# Reshaping a nanobody against YunB

The surface this nanobody covers on YunB, a sporulation protein from an uncultured Intestinimonas species, combines the side of a helix with neighboring β-strands. Structures and outcomes here are computed predictions, and none comes from an experiment.

The target sequence, possibly a single domain, is: MGSLLGIAAAALLLSSVERQLRPVLETMAEAEAKNKIVEIMDRAIAEELSAGGTTYEDLIHIETDEAGEISALTSDMSALNRLRTEILRTIVADLDTLSGSELSIPVGNLTGIHILSGKGASLPIEVIAVGSVHGDYRHHFENAGINQTRHQISLELTVTAEILLPGETLHTQVTADIPVAETVIVGPVPDTYLQLGADA

The starting nanobody is: QVQLQESGGGLVQAGGSLRLSCAASGTTGIVERDGWYRQAPGKQREWVAGINDDGSTEYADFVKGRFTISRDNAKNTVFLQMNSLKPEDTAVYYCNRLVKSDGSYDLPWGKGTQVTVSS

The predicted pose of the binder on its target:
Amino acid sequence: MGSLLGIAAAALLLSSVERQLRPVLETMAEAEAKNKIVEIMDRAIAEELSAGGTTYEDLIHIETDEAGEISALTSDMSALNRLRTEILRTIVADLDTLSGSELSIPVGNLTGIHILSGKGASLPIEVIAVGSVHGDYRHHFENAGINQTRHQISLELTVTAEILLPGETLHTQVTADIPVAETVIVGPVPDTYLQLGADA
Amino acid sequence: QVQLQESGGGLVQAGGSLRLSCAASGTTGIVERDGWYRQAPGKQREWVAGINDDGSTEYADFVKGRFTISRDNAKNTVFLQMNSLKPEDTAVYYCNRLVKSDGSYDLPWGKGTQVTVSS
Repeated sequence: MGSLLGIAAAALLLSSVERQLRPVLETMAEAEAKNKIVEIMDRAIAEELSAGGTTYEDLIHIETDEAGEISALTSDMSALNRLRTEILRTIVADLDTLSGSELSIPVGNLTGIHILSGKGASLPIEVIAVGSVHGDYRHHFENAGINQTRHQISLELTVTAEILLPGETLHTQVTADIPVAETVIVGPVPDTYLQLGADA
Repeated sequence: QVQLQESGGGLVQAGGSLRLSCAASGTTGIVERDGWYRQAPGKQREWVAGINDDGSTEYADFVKGRFTISRDNAKNTVFLQMNSLKPEDTAVYYCNRLVKSDGSYDLPWGKGTQVTVSS
């Protein structure tokens, strides 16, 4: 009789603790997985830019008229598409390696107490399936001084993946906007160039 | 949307053979690779074999010489011929596909088929 009551009480306590901690575990597991995915995104872009030696001038051609004024900014669509494809392939390859990897959350992080963060034994989590990787180029023009415009080209990456947790699987989506190239343009830049991202 | 369905799993004695099939439906984009993965109870999922769009094949070291991946483009089906099976090959086997489309890669997964190798 007492042994059955002790077992029942322990089971109820464990269930109550799990219900209280599960939302925190889900949030921290998602954050850890997202951090690793962003790290892979950043590394993939850095690797492809470094290996290819890609510069702003490889992607955008600035044309001037006979008076020296900017007359056109022309995208090299073949170069842009090739770069995007290589970045996406590198991300897919690196994420495939992560899909078999175990990630961990220190149990101190589950307490919500800052001094305990990064402390204690680790709980394993695993990214078990990557579902998609998508990339869109974004163009940003902003003032950089008198008669100067900064043109930044970035790649907006979106990755979907599934995370294995004790007793459940979470679906997550990670979006990051990572600079690929930039330059400072001297001279006025007509409004029509604000549409380059829509065409890329 | 690409959907993948595995079949051909089951129970087999050690040293036996099984042929897994992965039927794909829903066509979008360019298929660059098909692959087989497995996950044994309590273990991480691991890559088994892959076949590229040019027909070249790759295998994990632990299955090299025993497993053969192939593809029938007319039937949109990928196969894994598993020979000389060992109890260590017991796992759920998944297929996936790498599909390139406008500015993205999609990696649809099948639901898995159980392979059990008795000693």

Numbering runs sequentially along each chain, without an antibody scheme. The target's helix carries R84, T85, L88, R89, V92 and D96, and its strand runs from A129 to G135. All substitutions are in the binder, in CDR3 unless noted. Each variant is compared with the reference, the best design so far.

1. Does L98→Q, at a leucine resting on the target's V92, make the binder stick better? No, predicted binding stays roughly where it was, and L98 is kept. Glutamine still lies against V92, and the binder's L107 picks up the target's S132. This position seems to tolerate a polar side chain.

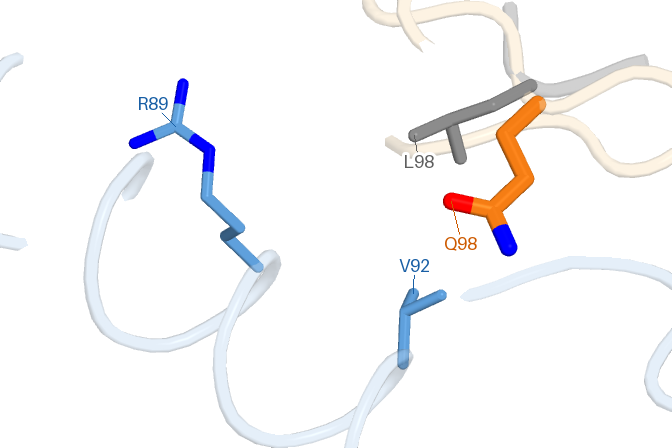
L98→Q near the target's R89 and V92, with the old side chain gray, the new one orange and target residues blue. Only one of the repeated predictions is pictured each time, with dashes for its possible hydrogen bonds; the description keeps to bonds found in a majority of the models.

2. E32 in CDR1 forms a salt bridge with the target's R89. Y105 nestles against L88, R89 and V92, while L107 touches V92, V130 and G131. Will E32→Q, Y105→E and L107→Y let the binder engage more strongly? No, far less strongly, the prediction says, and no reliable pose emerges. Removing a charge partner and putting a carboxylate beside hydrophobic residues could both be costly.

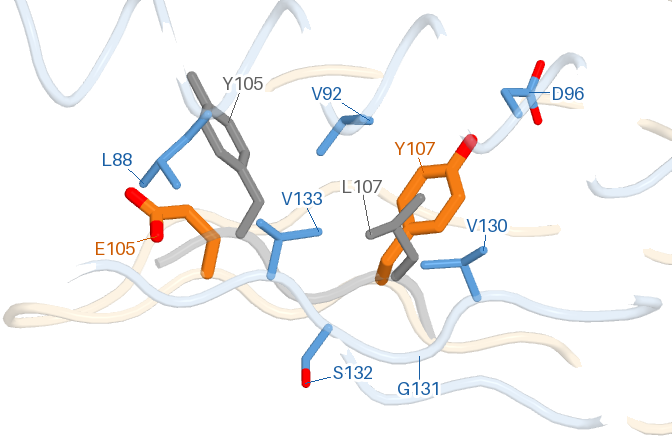
Y105→E and L107→Y overlaid on the reference pose, near target L88, V92 and V130 to V133.

3. Do S104→G, Y105→W and D106→S help or hurt? S104 leans on the target's H134, Y105 lies against the helix, and D106 grazes G131 and S132. They hurt badly in the model, which cannot place the binder with confidence. Glycine may loosen the loop, or tryptophan may be too large for the tyrosine's site.

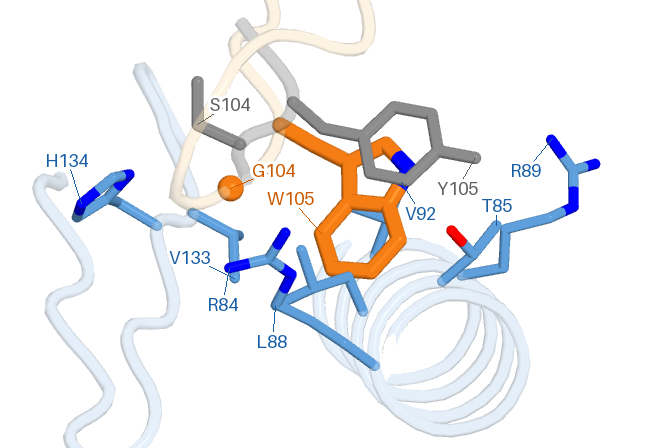
Y105→W and S104→G overlaid on the reference pose, near target L88, R89, V92 and H134.

4. What is the net effect of E32→S, D106→T and L107→F, which replace the partner of the target's R89 and two residues along its strand? A large predicted loss in binding. The pose shifts: F107 settles against the target's I70 to L73 and P190, T106 brushes S71 and A72, and S32 has no lasting contact. Hydrogen bonds to H134 and R89 disappear, so the new packing apparently fails to make up for the old.

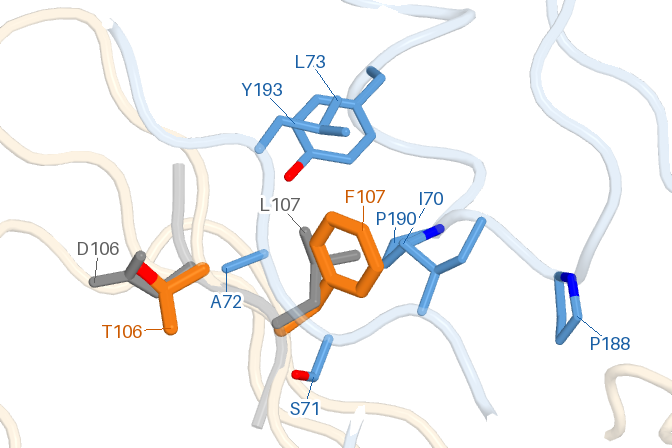
L107→F and D106→T with the old binder overlaid on the new pose, near target I70 to L73 and P190.

5. L98 touches the target's V92, S104 touches H134, and D106 only skims the strand. Could L98→M, S104→F and D106→Y weaken the interaction? Yes, they are predicted to weaken it greatly, leaving no dependable pose. Two added aromatic rings may crowd the loop where it meets the strand.

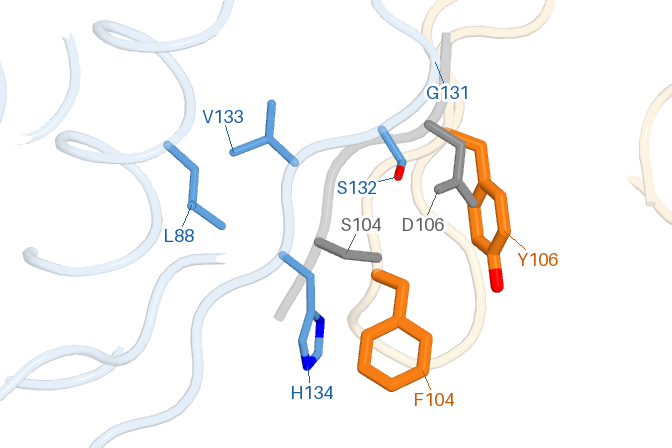
S104→F and D106→Y overlaid on the reference pose, near target G131 to H134.

6. How does L107→V rate, at a leucine that contacts the target's V92, V130 and G131 and pairs backbone to backbone with G131? Beneficial, by prediction, and this variant becomes the reference. Valine keeps the backbone hydrogen bond but packs only on V130. It favors a β-strand conformation, so it may steady the pairing while still covering a hydrophobic neighbor.

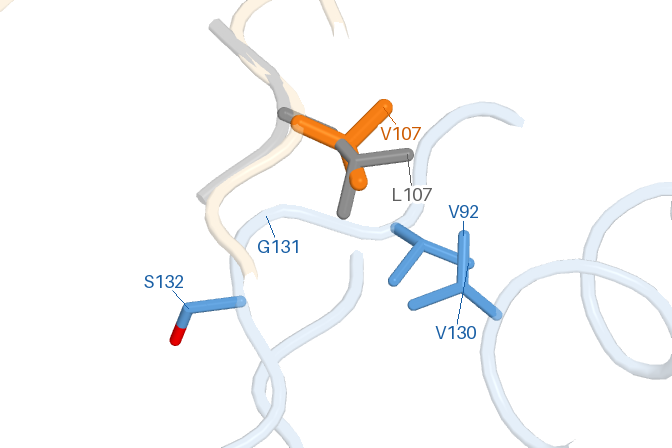
L107→V beside target V92, V130, G131 and S132.

7. The backbone of G103 hydrogen-bonds to the target's H134 and G135. Does G103→W make the binder stick better? No, modelled binding is much worse. Those bonds survive and the ring packs on R84 and H134, but the reference's salt bridge from D102 to R84 and its hydrogen bond from S104 to H134 are lost. The added bulk probably displaces these polar neighbors.

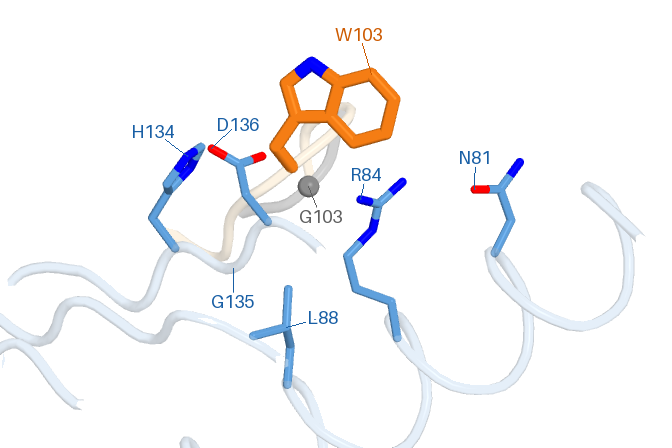
G103→W near target R84, L88, H134 and G135.

8. Will D102→V, G103→S and Y105→D let the binder engage more strongly? These positions supply the salt bridge to the target's R84, backbone bonds to H134 and G135, and packing against the helix. No, the predicted hold is far weaker, with no trustworthy pose. Losing either the charge pair or the aromatic ring could be responsible.

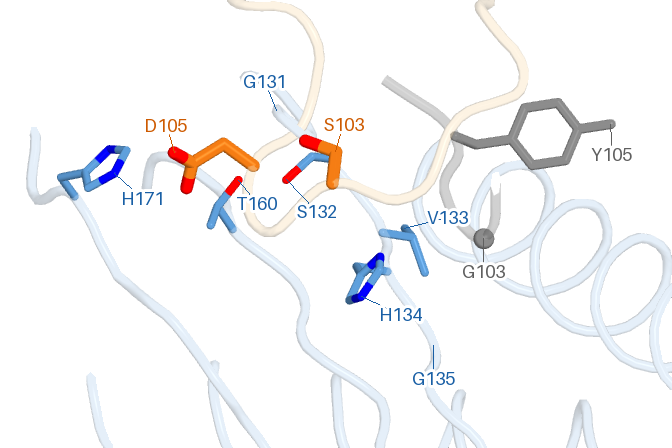
Y105→D and G103→S overlaid on the reference pose, near target G131 to G135.

9. D102 pairs with the target's R84, S104 hydrogen-bonds to H134, and Y105 bonds backbone to backbone with V133. Do D102→Q, S104→H and Y105→P help or hurt? They are predicted to hurt severely, and the binder's placement becomes uncertain. Glutamine has no charge and proline has no backbone NH, so several polar links may fail together.

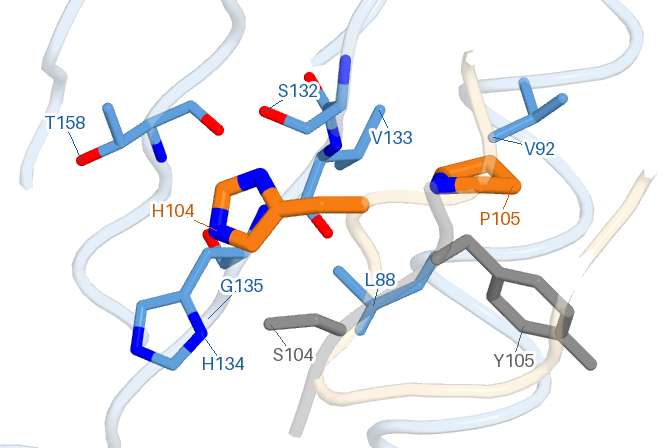
Y105→P and S104→H overlaid on the reference pose, near target L88, V92, V133 and H134.

10. What is the net effect of K100→R, G103→S and S104→F, where the lysine rests on the target's T85 and the other two engage H134? A large computed loss, with no credible pose. Phenylalanine cannot make serine's hydrogen bond, and a side chain at 103 may strain the loop, but this variant cannot separate the causes.

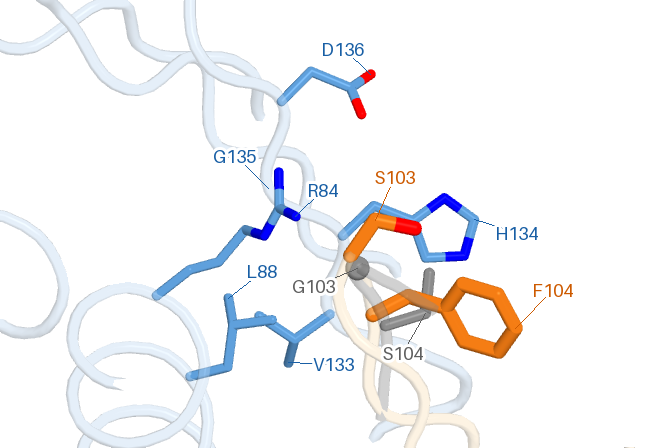
G103→S and S104→F near target R84 and V133 to G135.

11. Could S104→Y alone weaken the interaction, given that the serine both touches and hydrogen-bonds to the target's H134? Yes, the model expects weaker binding. Tyrosine still packs on H134, but the hydrogen bond is gone. Its hydroxyl presumably sits too far from the backbone to stand in for serine's.

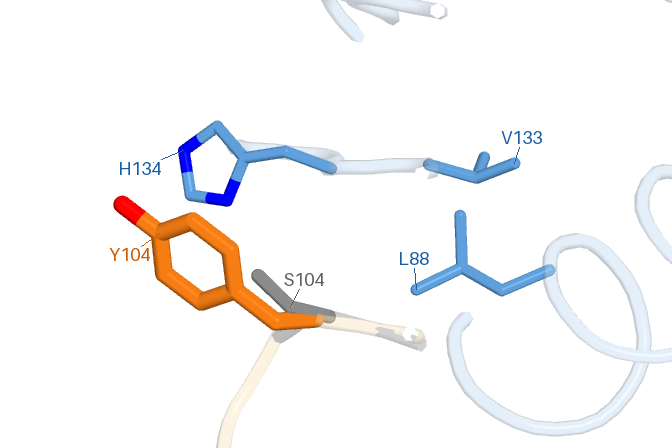
S104→Y beside target L88, V133 and H134.

12. How does V107→T rate, at the valine that covers the target's V130 and pairs with G131? Very harmful in the prediction, which yields no convincing pose. Threonine has nearly valine's shape, with a hydroxyl in place of one methyl group. That suggests branching is not enough and the site also needs a nonpolar surface.

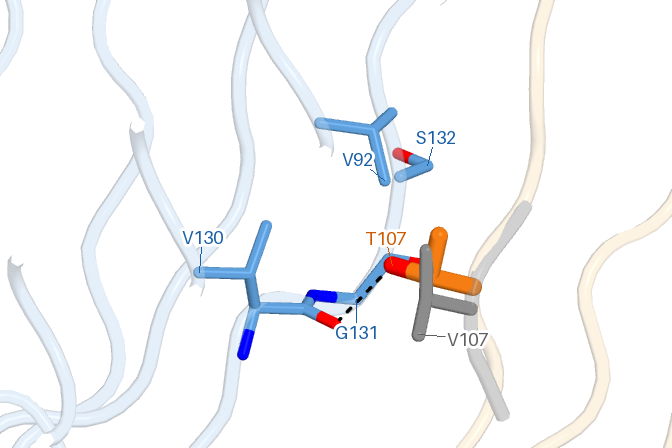
V107→T near target V92, V130 and G131.

13. Y105 packs against the target's T85, L88, R89 and V92, and hydrogen-bonds to R89 and the backbone of V133. Does Y105→P by itself make the binder stick better? No, predicted binding falls sharply and no pose is well supported. Proline removes both the ring and the backbone NH, probably undoing a link to helix and strand at once.

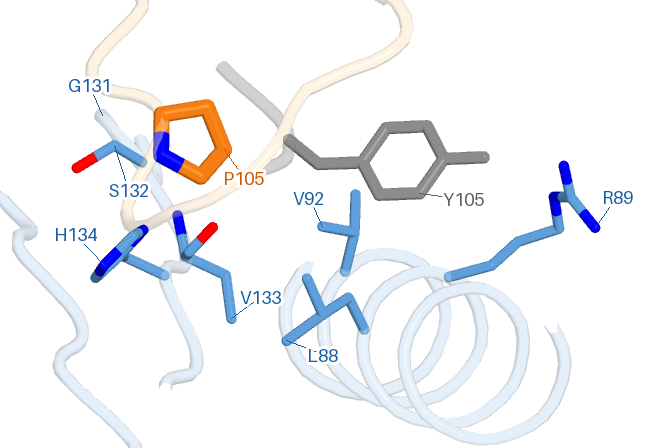
Y105→P overlaid on the reference pose, near target L88, R89, V92 and V133.

14. L98 lies on the target's V92, K100 lies on T85, and S101 has no persistent contact. Will L98→H, K100→L and S101→T let the binder engage more strongly? Yes, more strongly by prediction, and all three join the reference. H98 hydrogen-bonds to the target's D96 as the framework's Y37 lets go of it, and S104 loses its packing on H134. L100 rests on T85, while T101 stays off the target. The new bond may help, as may removing a positive charge near R84 and R89, but no substitution can take sole credit.

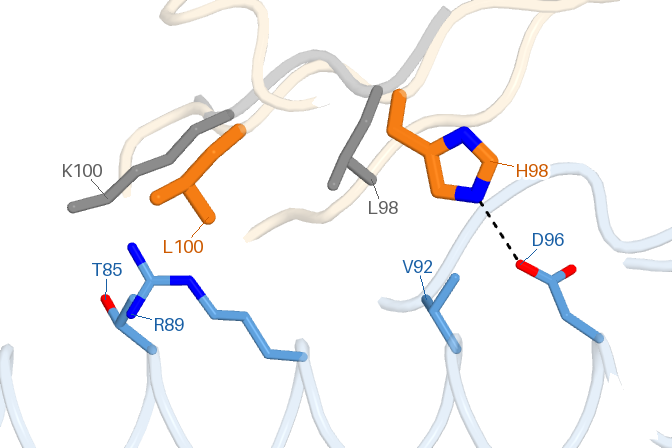
K100→L and L98→H near target T85, R89, V92 and D96.

15. Does L100→F, at the leucine resting on the target's T85, help or hurt? It hurts a great deal in the model. Phenylalanine still touches T85, but the hydrogen bond from H98 to D96 is lost. The rigid ring may nudge the loop out of position, where leucine and the more flexible lysine both fit.

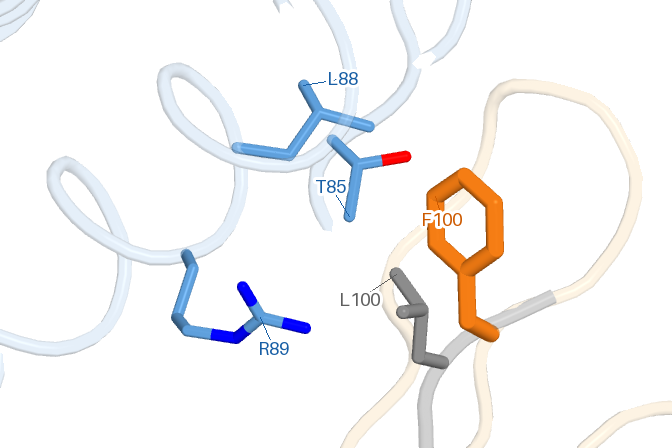
L100→F beside target T85, L88 and R89.

16. T28 in CDR1 makes no regular contact, H98 bonds to the target's D96, and V107 covers V130. What is the net effect of T28→S, H98→L and V107→L? A large predicted loss. S28 stays clear of the target, L98 returns to V92, and L107 packs on V130 and G131. S104 also regains its packing on H134, and Y105 its bond to R89. The extra contacts do not explain the drop, though it fits a preference for H98, V107 or both.

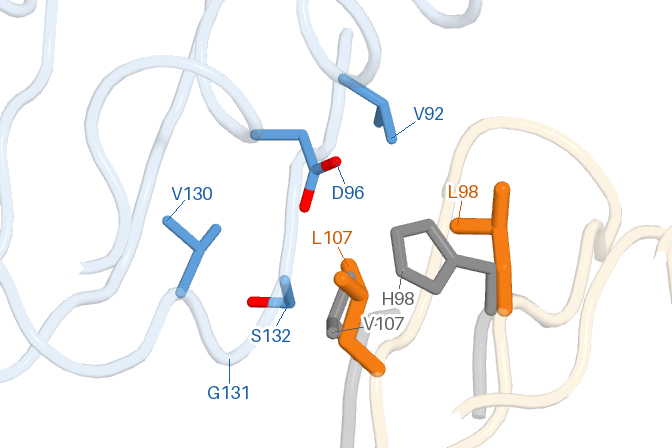
V107→L and H98→L near target V92, D96, V130 and G131.

17. Could E32→W, H98→N and D102→Y weaken the interaction, where the old residues pair with the target's R89, D96 and R84, respectively? Yes, they are expected to weaken it greatly, and the pose is left unresolved. Bulky neutral rings replace the acids that meet these arginines, a plausible cause, although asparagine may contribute.

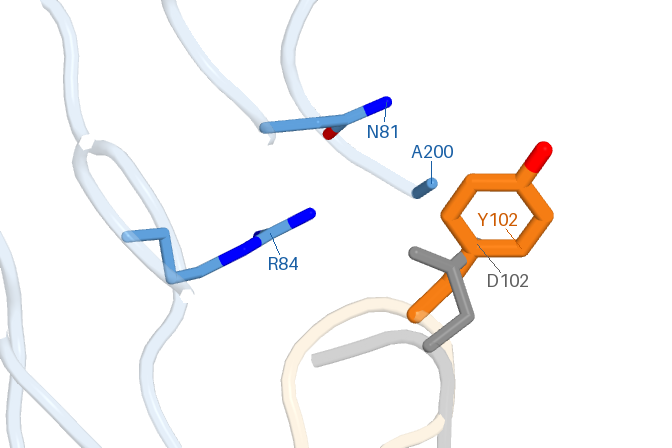
D102→Y near target N81, R84 and A200.

The best design is variant 14, carrying L98→H, K100→L, S101→T and L107→V. It is predicted to bind far better than the starting nanobody, with a confidently modelled interface.

Its sequence is: QVQLQESGGGLVQAGGSLRLSCAASGTTGIVERDGWYRQAPGKQREWVAGINDDGSTEYADFVKGRFTISRDNAKNTVFLQMNSLKPEDTAVYYCNRHVLTDGSYDVPWGKGTQVTVSS

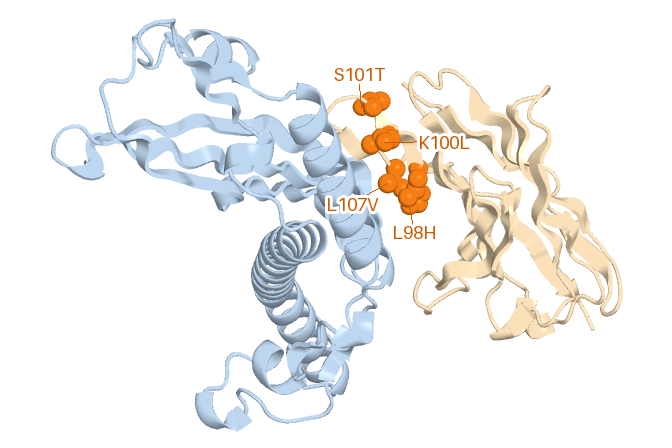
The final complex, with the target pale blue, the binder pale orange and side chains that differ from the start as orange spheres.

The predictions favor a CDR3 that pairs with the target's strand through the backbones of G103, Y105 and V107 while reaching across to the helix. Y105 lays an aromatic ring against L88, R89 and V92, and every variant replacing it fares badly. Position 107 suits a small, branched, nonpolar side chain over V130. Glycine at 103 leaves room for its neighbors, and serine at 104 hydrogen-bonds to H134. The framework's W109 extends the contact to A129 and V130, while Q44 and R45 meet E126, though none of these is varied.

Along the helix, the favored design offers E32 to R89, D102 to R84, H98 to D96 and L100 to T85. The case for these four residues rests mostly on combined substitutions. The clearest things to avoid, each predicted to weaken binding on its own, are large rings at 100, 103 or 104, proline at 105 and polar threonine at 107.